Client: Which surface of the target does this binder cover?

Consultant: Mostly a face of beta strands and an adjoining loop on small ribosomal subunit protein bS6, from the Bacteroidota/Chlorobiota group. Exposed hydrophobic side chains lie there among charged ones. The binder is a nanobody.

Client: Here is the target, possibly one domain of the protein: MKKNYETVFIINPVLSEKQVEDTVKKYTKQVESLKANFICNESLGFKELSYPINNKNSGFYHLFQYESDNIEIIKKFETELKRDRSILRYLTVSLCKDGIEFNARRAKGEFKNKKK

And the starting nanobody: QVQLVESGGGLVQSGDSLRLSCTASGRTYRFLEMGWYRQAPGKRRELVADIFGEDDPNYADSVKGRFTISRDNTKDTVYLQMNSLKPEDTAVYYCNALGFRRLQDYWGKGTQVTVSS

Structure prediction before any mutation:
């Protein structure tokens, strides 16, 4: 049975635009290698944190929405996020039916526009 | 649409405690963060405390050791336990939540906390 997940992770603001892209690509490949299909993969933009983390006041927020029947996917993915000094914070949630439908409509429009 | 409803404010004496609560109403969404801000007359709104995800709290220096934030994700509710209240804690306290998918800020209408000397 496939489950649906959404992960937001916050990337260190000291990284260049290219380093942010490379970080996103790294984790995109990792999630795919864990037998997941992406539904949404988009930047949420640069945003101030509510409070400093490791003396950083902001970060690049990125959204992954994906589905998988691999019961170990979150543990493995989050283990790599936790070990990566480029990742300030992350949070994964399971999606309900309404959340899946909303993201699917957003992904059709915004995912395609994100590469510009 | 999401609405945040605060409760628990009031008038108390210096040294007293209050517990604020904030519940999301309407269609329930997962929030990346929930928290509390306050604004005294003539001052800017300031962060009091927030909690990222389920268990990662943060506090303004002025309230550390006196205030405790907690979150009940099963009820989309955030709490602020305020102990050892001081007159300078007098303000309107606003609940804030950051929507997971769009990073949309939601704000409550606020609840007044008044601490008399």
């Amino acid at each position: 049975m496939k489950k649906n997940y959404e992960t937001v992770f916050i990337i260190n603001p000291v990284l260049s635009e290219k380093q942010v892209e490379d970080t996103v690509k790294k984790y995109t490949k990792q999630v795919e290698s864990l037998k997941a299909n992406f539904i949404c993969n988009e930047s949420l933009g640069f945003k101030e944190l509510s409070y400093p983390i490791n003396n950083k006041n902001s970060g690049f927020y990125h959204l992954f929405q994906y589905e998988s029947d691999n019961i170990e996917i979150i543990k493995k993915f989050e283990t790599e996020l936790k070990r990566d000094r480029s990742i300030l914070r992350y949070l994964t949630v399971s999606l309900c039916k309404d959340g899946i439908e909303f993201n699917a409509r957003r992904a059709k429009g915004e995912f395609k526009n994100k590469k510009k | 649409q999401v609405q945040l409803v605060e409760s628990g404010g009031g008038l108390v004496q210096s040294g007293d405690s209050l517990r604020l609560s904030c519940t999301a109403s309407g269609r329930t969404y997962r929030f990346l963060e929930m928290g509390w801000y306050r604004q005294a007359p003539g001052k800017r709104r300031e962060l009091v405390a927030d909690i990222f995800g389920e268990d990662d709290p943060n506090y303004a220096d002025s309230v550390k050791g006196r205030f405790t934030i907690s979150r009940d994700n099963t009820k989309d509710t955030v709490y602020l336990q305020m102990n050892s209240l001081k007159p300078e804690d007098t303000a309107v306290y606003y609940c804030n939540a950051l929507g997971f998918r769009r990073l949309q800020d939601y704000w409550g209408k606020g609840t007044q906390v008044t601490v008399s000397s």

How should I read your answers?

Consultant: All structures and outcomes are computed, and none has been checked by experiment. Numbering runs sequentially along each chain, without an antibody scheme. Each variant mutates the incumbent, the best binder so far, and is compared with it. CDR1, CDR2 and CDR3 are the nanobody's binding loops.

Client: What happens with p.Leu32Gln in CDR1 and p.Arg101Ser in CDR3?

Consultant: The variant scores far below the starting design and cannot be placed reliably. Binder Leu32 originally rests against target Val8, Tyr61 and Leu91, and Arg101 against target Glu6. Polar glutamine probably suits that hydrophobic patch poorly, while serine lacks arginine's reach and charge.

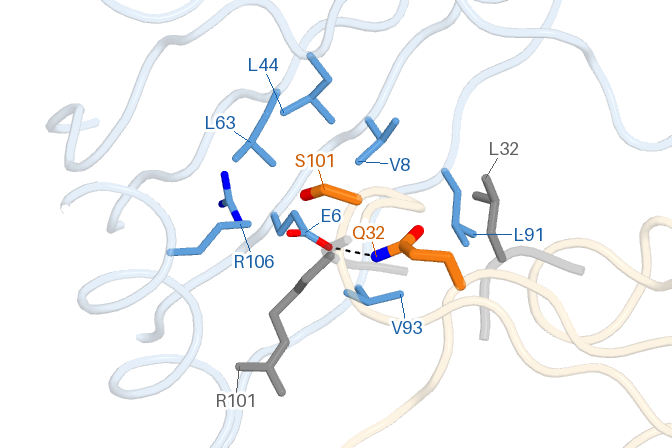
Mutations p.Arg101Ser and p.Leu32Gln near target Glu6, Val8 and Leu91, with old side chains gray, new ones orange and target residues blue. Each close-up shows one of several predicted models, with close polar atoms joined by dashes; only those that persist from model to model count as bonds in the text.

Client: And p.Glu54Asp and p.Asn58Tyr in CDR2, with p.Phe100Arg in CDR3?

Consultant: Computed binding goes up sharply, making this the incumbent. Like the phenylalanine, binder Arg100 touches target Val8 and Val93; it gives up Thr7 and Leu91 but forms a salt bridge with Glu6. Binder Tyr58 offers target Tyr51 a broader surface than asparagine, while position 54 makes no lasting contact. Either the charge pair or the ring could explain the gain. The binder also shifts, losing its Glu33 salt bridge to target Arg89 and its Asp50 hydrogen bond to target Ser50.

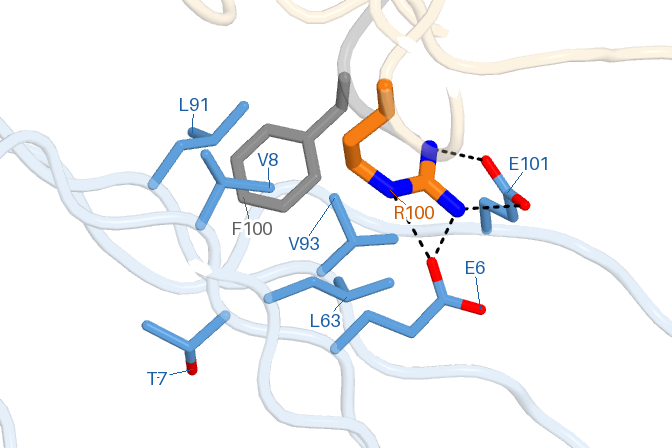
Mutation p.Phe100Arg beside target Glu6, Val8 and Val93.

Client: What about p.Phe52Trp in CDR2 with p.Arg101His?

Consultant: It scores level with the incumbent, which stays. Binder Trp52 keeps phenylalanine's contacts with target Arg89, Tyr90 and Leu91, adding Ile10 and a hydrogen bond to the Tyr90 backbone. Binder His101 trades a salt bridge to target Glu6 for hydrogen bonds to Glu6 and Asn103, and touches Arg106. Gains and losses may cancel.

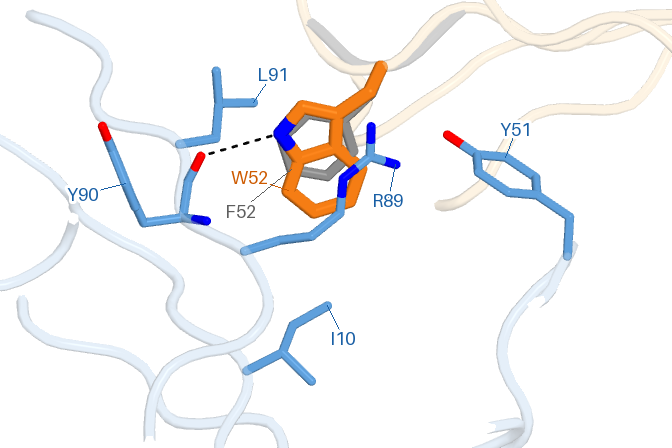
Mutation p.Phe52Trp near target Ile10, Arg89, Tyr90 and Leu91, with the old binder overlaid on the new pose.

Client: How do p.Tyr29Arg and p.Arg30Asn in CDR1 fare with p.Leu103Phe in CDR3?

Consultant: That variant is predicted to bind much more weakly. Binder position 29 has no lasting contact either way, and Asn30 loses arginine's touch on target Val93. Binder Phe103 meets target Leu44, Lys47 and Tyr61 just as leucine does, but the pose moves, perhaps because the ring is too bulky.

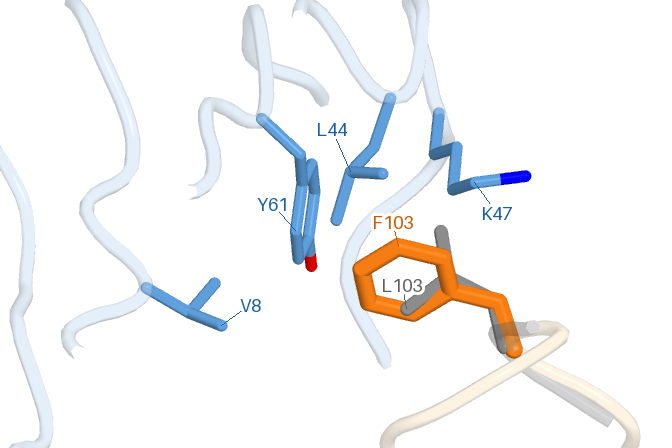
Mutation p.Leu103Phe by target Leu44, Lys47 and Tyr61, with the old binder overlaid on the new pose.

Client: Suppose we combine p.Tyr58Ile, p.Arg101Thr and p.Leu103His?

Consultant: Computed binding drops steeply, and the binder's placement becomes uncertain. The variant removes the ring against target Tyr51, the charge paired with Glu6 and the leucine beside Leu44. Any of these could matter.

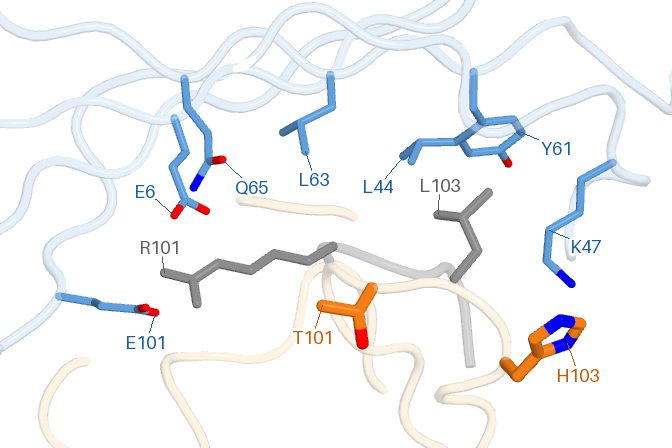
Mutations p.Arg101Thr and p.Leu103His near target Glu6, Leu44 and Tyr61, with the variant laid onto the earlier pose.

Client: What of p.Arg30Leu and p.Phe31Ile in CDR1, plus p.Pro57Thr in CDR2?

Consultant: This scores below the incumbent. Binder positions 30 and 31 lose their contact with target Val93 and faint brush with Leu91, respectively; position 57 has no steady contact either way. As the pose shifts, binder Arg100 also leaves Val93, which new contacts with target Ser50 and Leu63 apparently fail to offset.

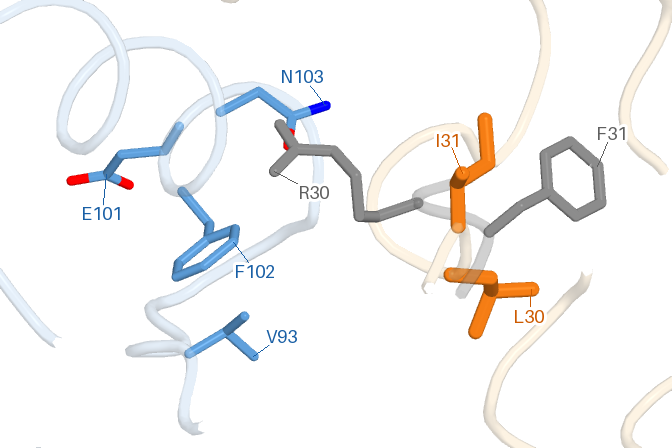
Mutations p.Arg30Leu and p.Phe31Ile with target Val93 and Phe102.

Client: And p.Asp56Ser in CDR2 alongside p.Leu103Val?

Consultant: The pair is predicted to bind more weakly. Binder Asp56 forms a salt bridge with target Arg89, which neutral serine only grazes. Binder Val103 keeps leucine's neighbours but may fill the space less well.

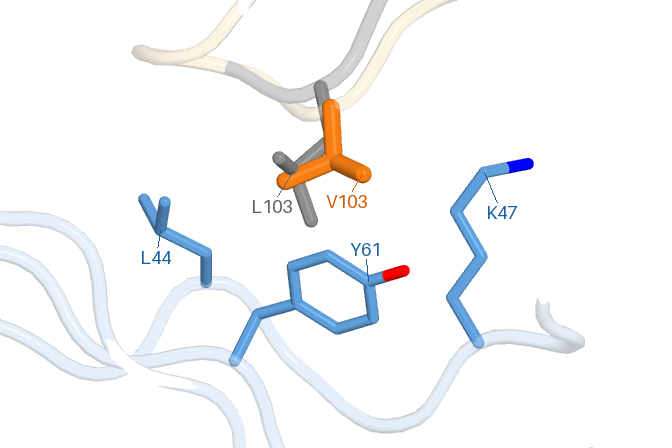
Mutation p.Leu103Val among target Leu44, Lys47 and Tyr61.

Client: How does p.Tyr58Leu do with p.Arg101Gly?

Consultant: It scores far below the incumbent. Binder Leu58 loses hold of target Tyr51, and Gly101 cannot bridge to Glu6, only brushing Leu44 and Arg106. The shifted binder also loses the hydrogen bond from its Glu33 to target Ser50. Hydrophobicity alone seems insufficient at position 58.

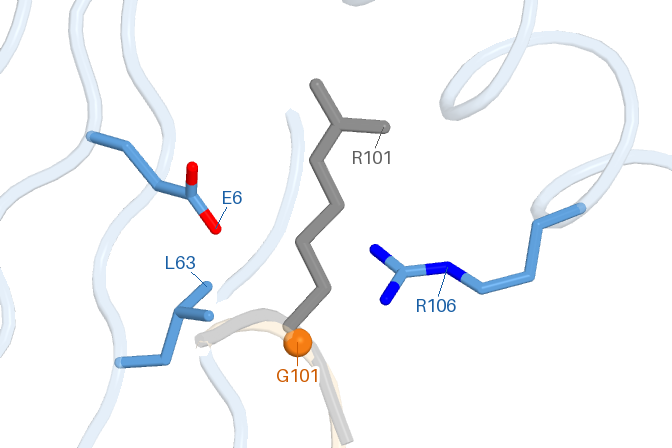
Mutation p.Arg101Gly near target Glu6, Leu63 and Arg106, with the old binder overlaid on the new pose.

Client: What about p.Phe52Tyr, p.Tyr58Trp and p.Arg100Tyr?

Consultant: Computed binding goes down a long way. Binder Tyr52 and Trp58 keep their predecessors' partners. Binder Tyr100 lies against target Glu6, Val8, Leu91 and Val93, with hydrogen bonds to the target backbone, but cannot form the Glu6 salt bridge. Charge may matter more here than added contact, though the other rings could also fit poorly.

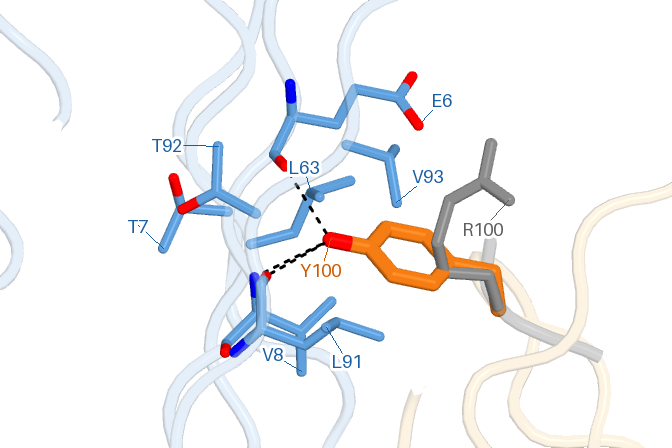
Mutation p.Arg100Tyr beside target Glu6, Val8, Leu91 and Val93.

Client: Then p.Leu32Ile, p.Asp54Pro and p.Tyr58Pro?

Consultant: Predicted binding is much weaker, with no trustworthy pose to inspect. Isoleucine reshapes the side chain facing target Val8, Tyr61 and Leu91. The prolines may distort CDR2, and one replaces the ring against target Tyr51.

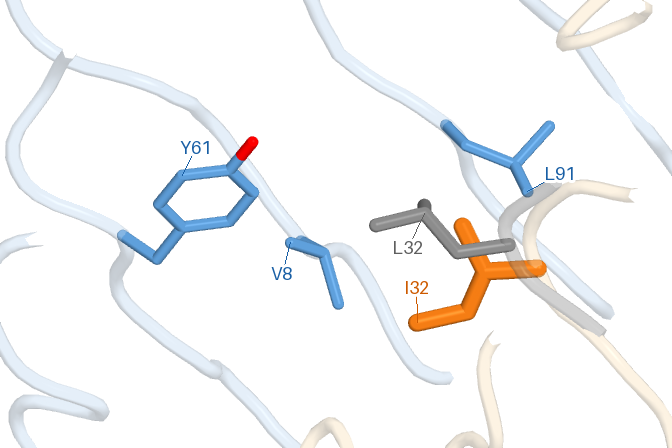
Mutation p.Leu32Ile near target Val8, Tyr61 and Leu91, with the variant laid onto the earlier pose.

Client: And p.Phe52Asn with p.Arg101Lys and p.Arg102Lys in CDR3?

Consultant: The variant scores far below the incumbent, and its position on the target is unresolved. Both lysines preserve charge, and binder Arg102 has no steady contact to lose. Removing the ring against target Arg89, Tyr90 and Leu91 is a plausible cause, though Lys101 may also pair less well with target Glu6.

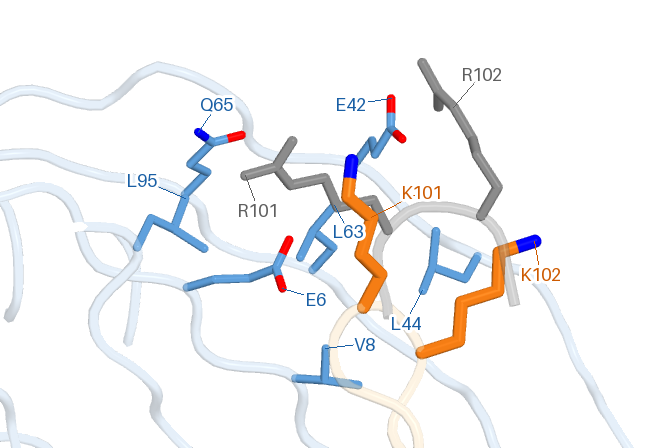
Mutations p.Arg101Lys and p.Arg102Lys near target Glu6, Glu42 and Leu44.

Client: What do p.Thr28Ile and p.Arg30Gly in CDR1 do?

Consultant: This variant is predicted to bind more tightly and becomes the incumbent. Neither new residue holds the target, and the old contact with target Val93 goes, so their contacts do not explain it. Glycine may let the loop settle differently: in the shifted pose, binder Tyr29 hydrogen-bonds to target Glu6.

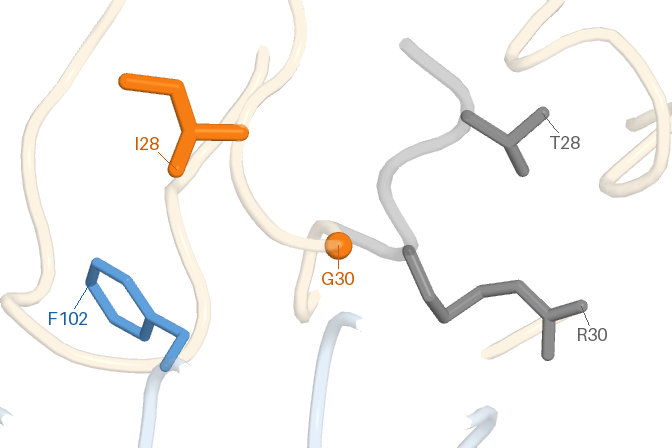
Mutations p.Arg30Gly and p.Thr28Ile near target Phe102, with the old binder overlaid on the new pose.

Client: How about p.Arg100Leu with p.Leu103Ile?

Consultant: Computed binding falls heavily. Binder Leu100 still touches target Glu6, Val8 and Val93, but without a salt bridge, again suggesting that charge matters. Binder Ile103 retains leucine's partners, though its different branching may share the blame.

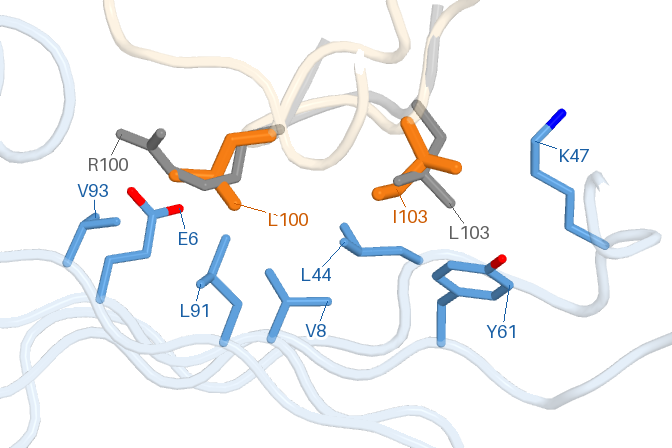
Mutations p.Arg100Leu and p.Leu103Ile with target Glu6, Val8, Leu44 and Tyr61.

Client: And p.Tyr29Ser with p.Pro57Thr?

Consultant: Computed binding is essentially unchanged, and the incumbent stays. Binder Ser29 loses the hydrogen bond to target Glu6, so that bond seems dispensable. Position 57 still has no lasting contact.

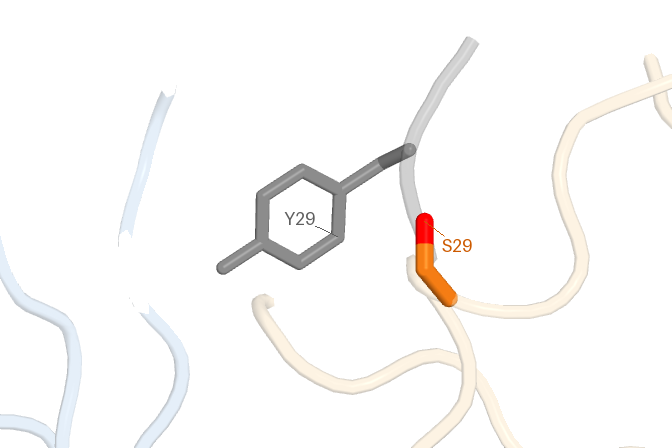
Mutation p.Tyr29Ser, with the old binder overlaid on the new pose and no target residue close enough to draw.

Client: What if p.Tyr29Ser and p.Pro57Thr come with p.Phe31Ile?

Consultant: That too scores about even. The same hydrogen bond goes, and neither residue at binder position 31 engages the target. This points to Leu30 in the earlier loss involving Ile31 and Thr57, although the incumbent has since changed.

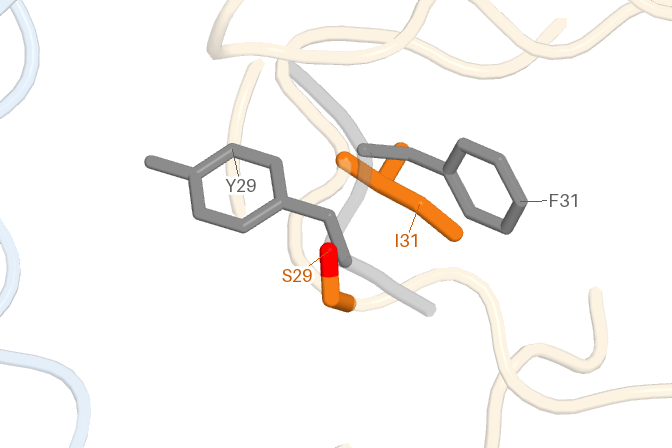
Mutations p.Tyr29Ser and p.Phe31Ile, with the old binder overlaid on the new pose and no target residue within drawing range.

Client: How does p.Tyr29Ser fare with p.Gln104Pro in CDR3?

Consultant: It is predicted to bind far more weakly. Since Ser29 is tolerated elsewhere, proline is the suspect. Binder position 104 has no steady contact before or after, but proline restricts the backbone and may reshape CDR3. Binder Arg100 loses target Val8, while Arg101 gains a hydrogen bond to target Gln65.

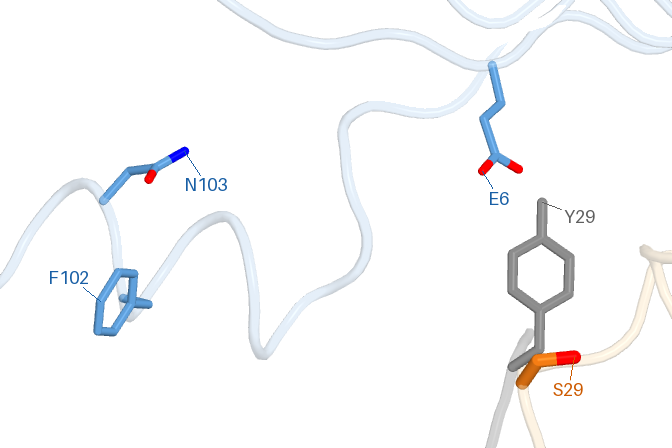
Mutation p.Tyr29Ser with target Glu6, Phe102 and Asn103.

Client: And p.Phe31Ile with p.Gln104Pro?

Consultant: It scores far below the incumbent as well. Binder Ile31 now skims target Leu91, Pro104 makes no lasting contact, and the pose moves. With Ile31 also tolerated elsewhere, the shared proline is the likely cause.

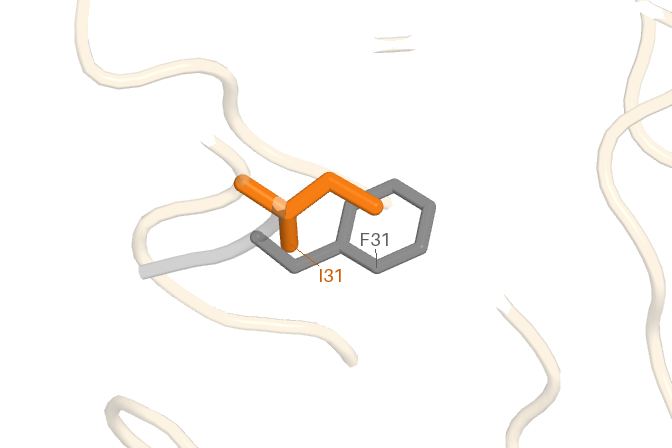
Mutation p.Phe31Ile, with no target residue near enough to draw.

Client: Which design comes out best overall?

Consultant: The one carrying p.Thr28Ile, p.Arg30Gly, p.Glu54Asp, p.Asn58Tyr and p.Phe100Arg. It scores far above the start, with a confidently predicted interface: QVQLVESGGGLVQSGDSLRLSCTASGRIYGFLEMGWYRQAPGKRRELVADIFGDDDPYYADSVKGRFTISRDNTKDTVYLQMNSLKPEDTAVYYCNALGRRRLQDYWGKGTQVTVSS

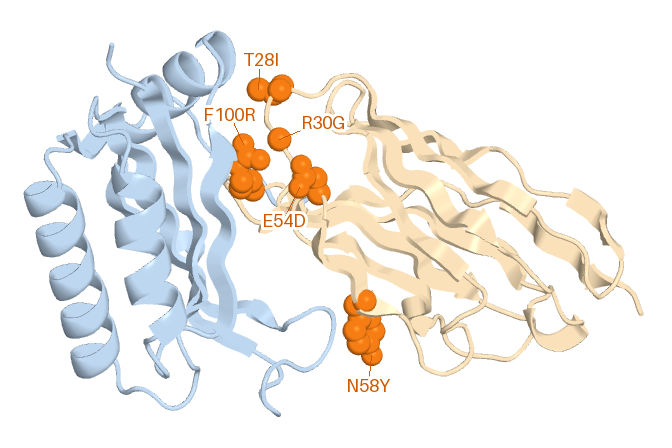
The final complex, target pale blue and binder pale orange, with side chains that differ from the start as orange spheres.

Client: So what does this target want from a binder?

Consultant: The predictions favor hydrophobic contact bordered by complementary charges, though mutations always come in groups, so individual roles are inferred. Target Glu6 suits binder arginines at 100 and 101, with Arg100 also covering target Val8 and Val93. Histidine at 101 holds level when paired with Trp52. Target Arg89 pairs with binder Asp56, and target Lys47 with binder Asp105, which is never varied.

For shape, they favor binder Leu32 against target Val8, Tyr61 and Leu91, and binder Leu103 against target Leu44, Lys47 and Tyr61. They also favor phenylalanine or tryptophan at 52 over target Arg89, Tyr90 and Leu91, and tyrosine at 58 against target Tyr51. Glycine at 30 with isoleucine at 28 appears to help indirectly, while binder positions 29, 31 and 57 tolerate the changes tried.

The predictions argue against proline at 104, an uncharged residue at 100, a small one at 101, and replacing Tyr58 or either leucine, even with a close relative.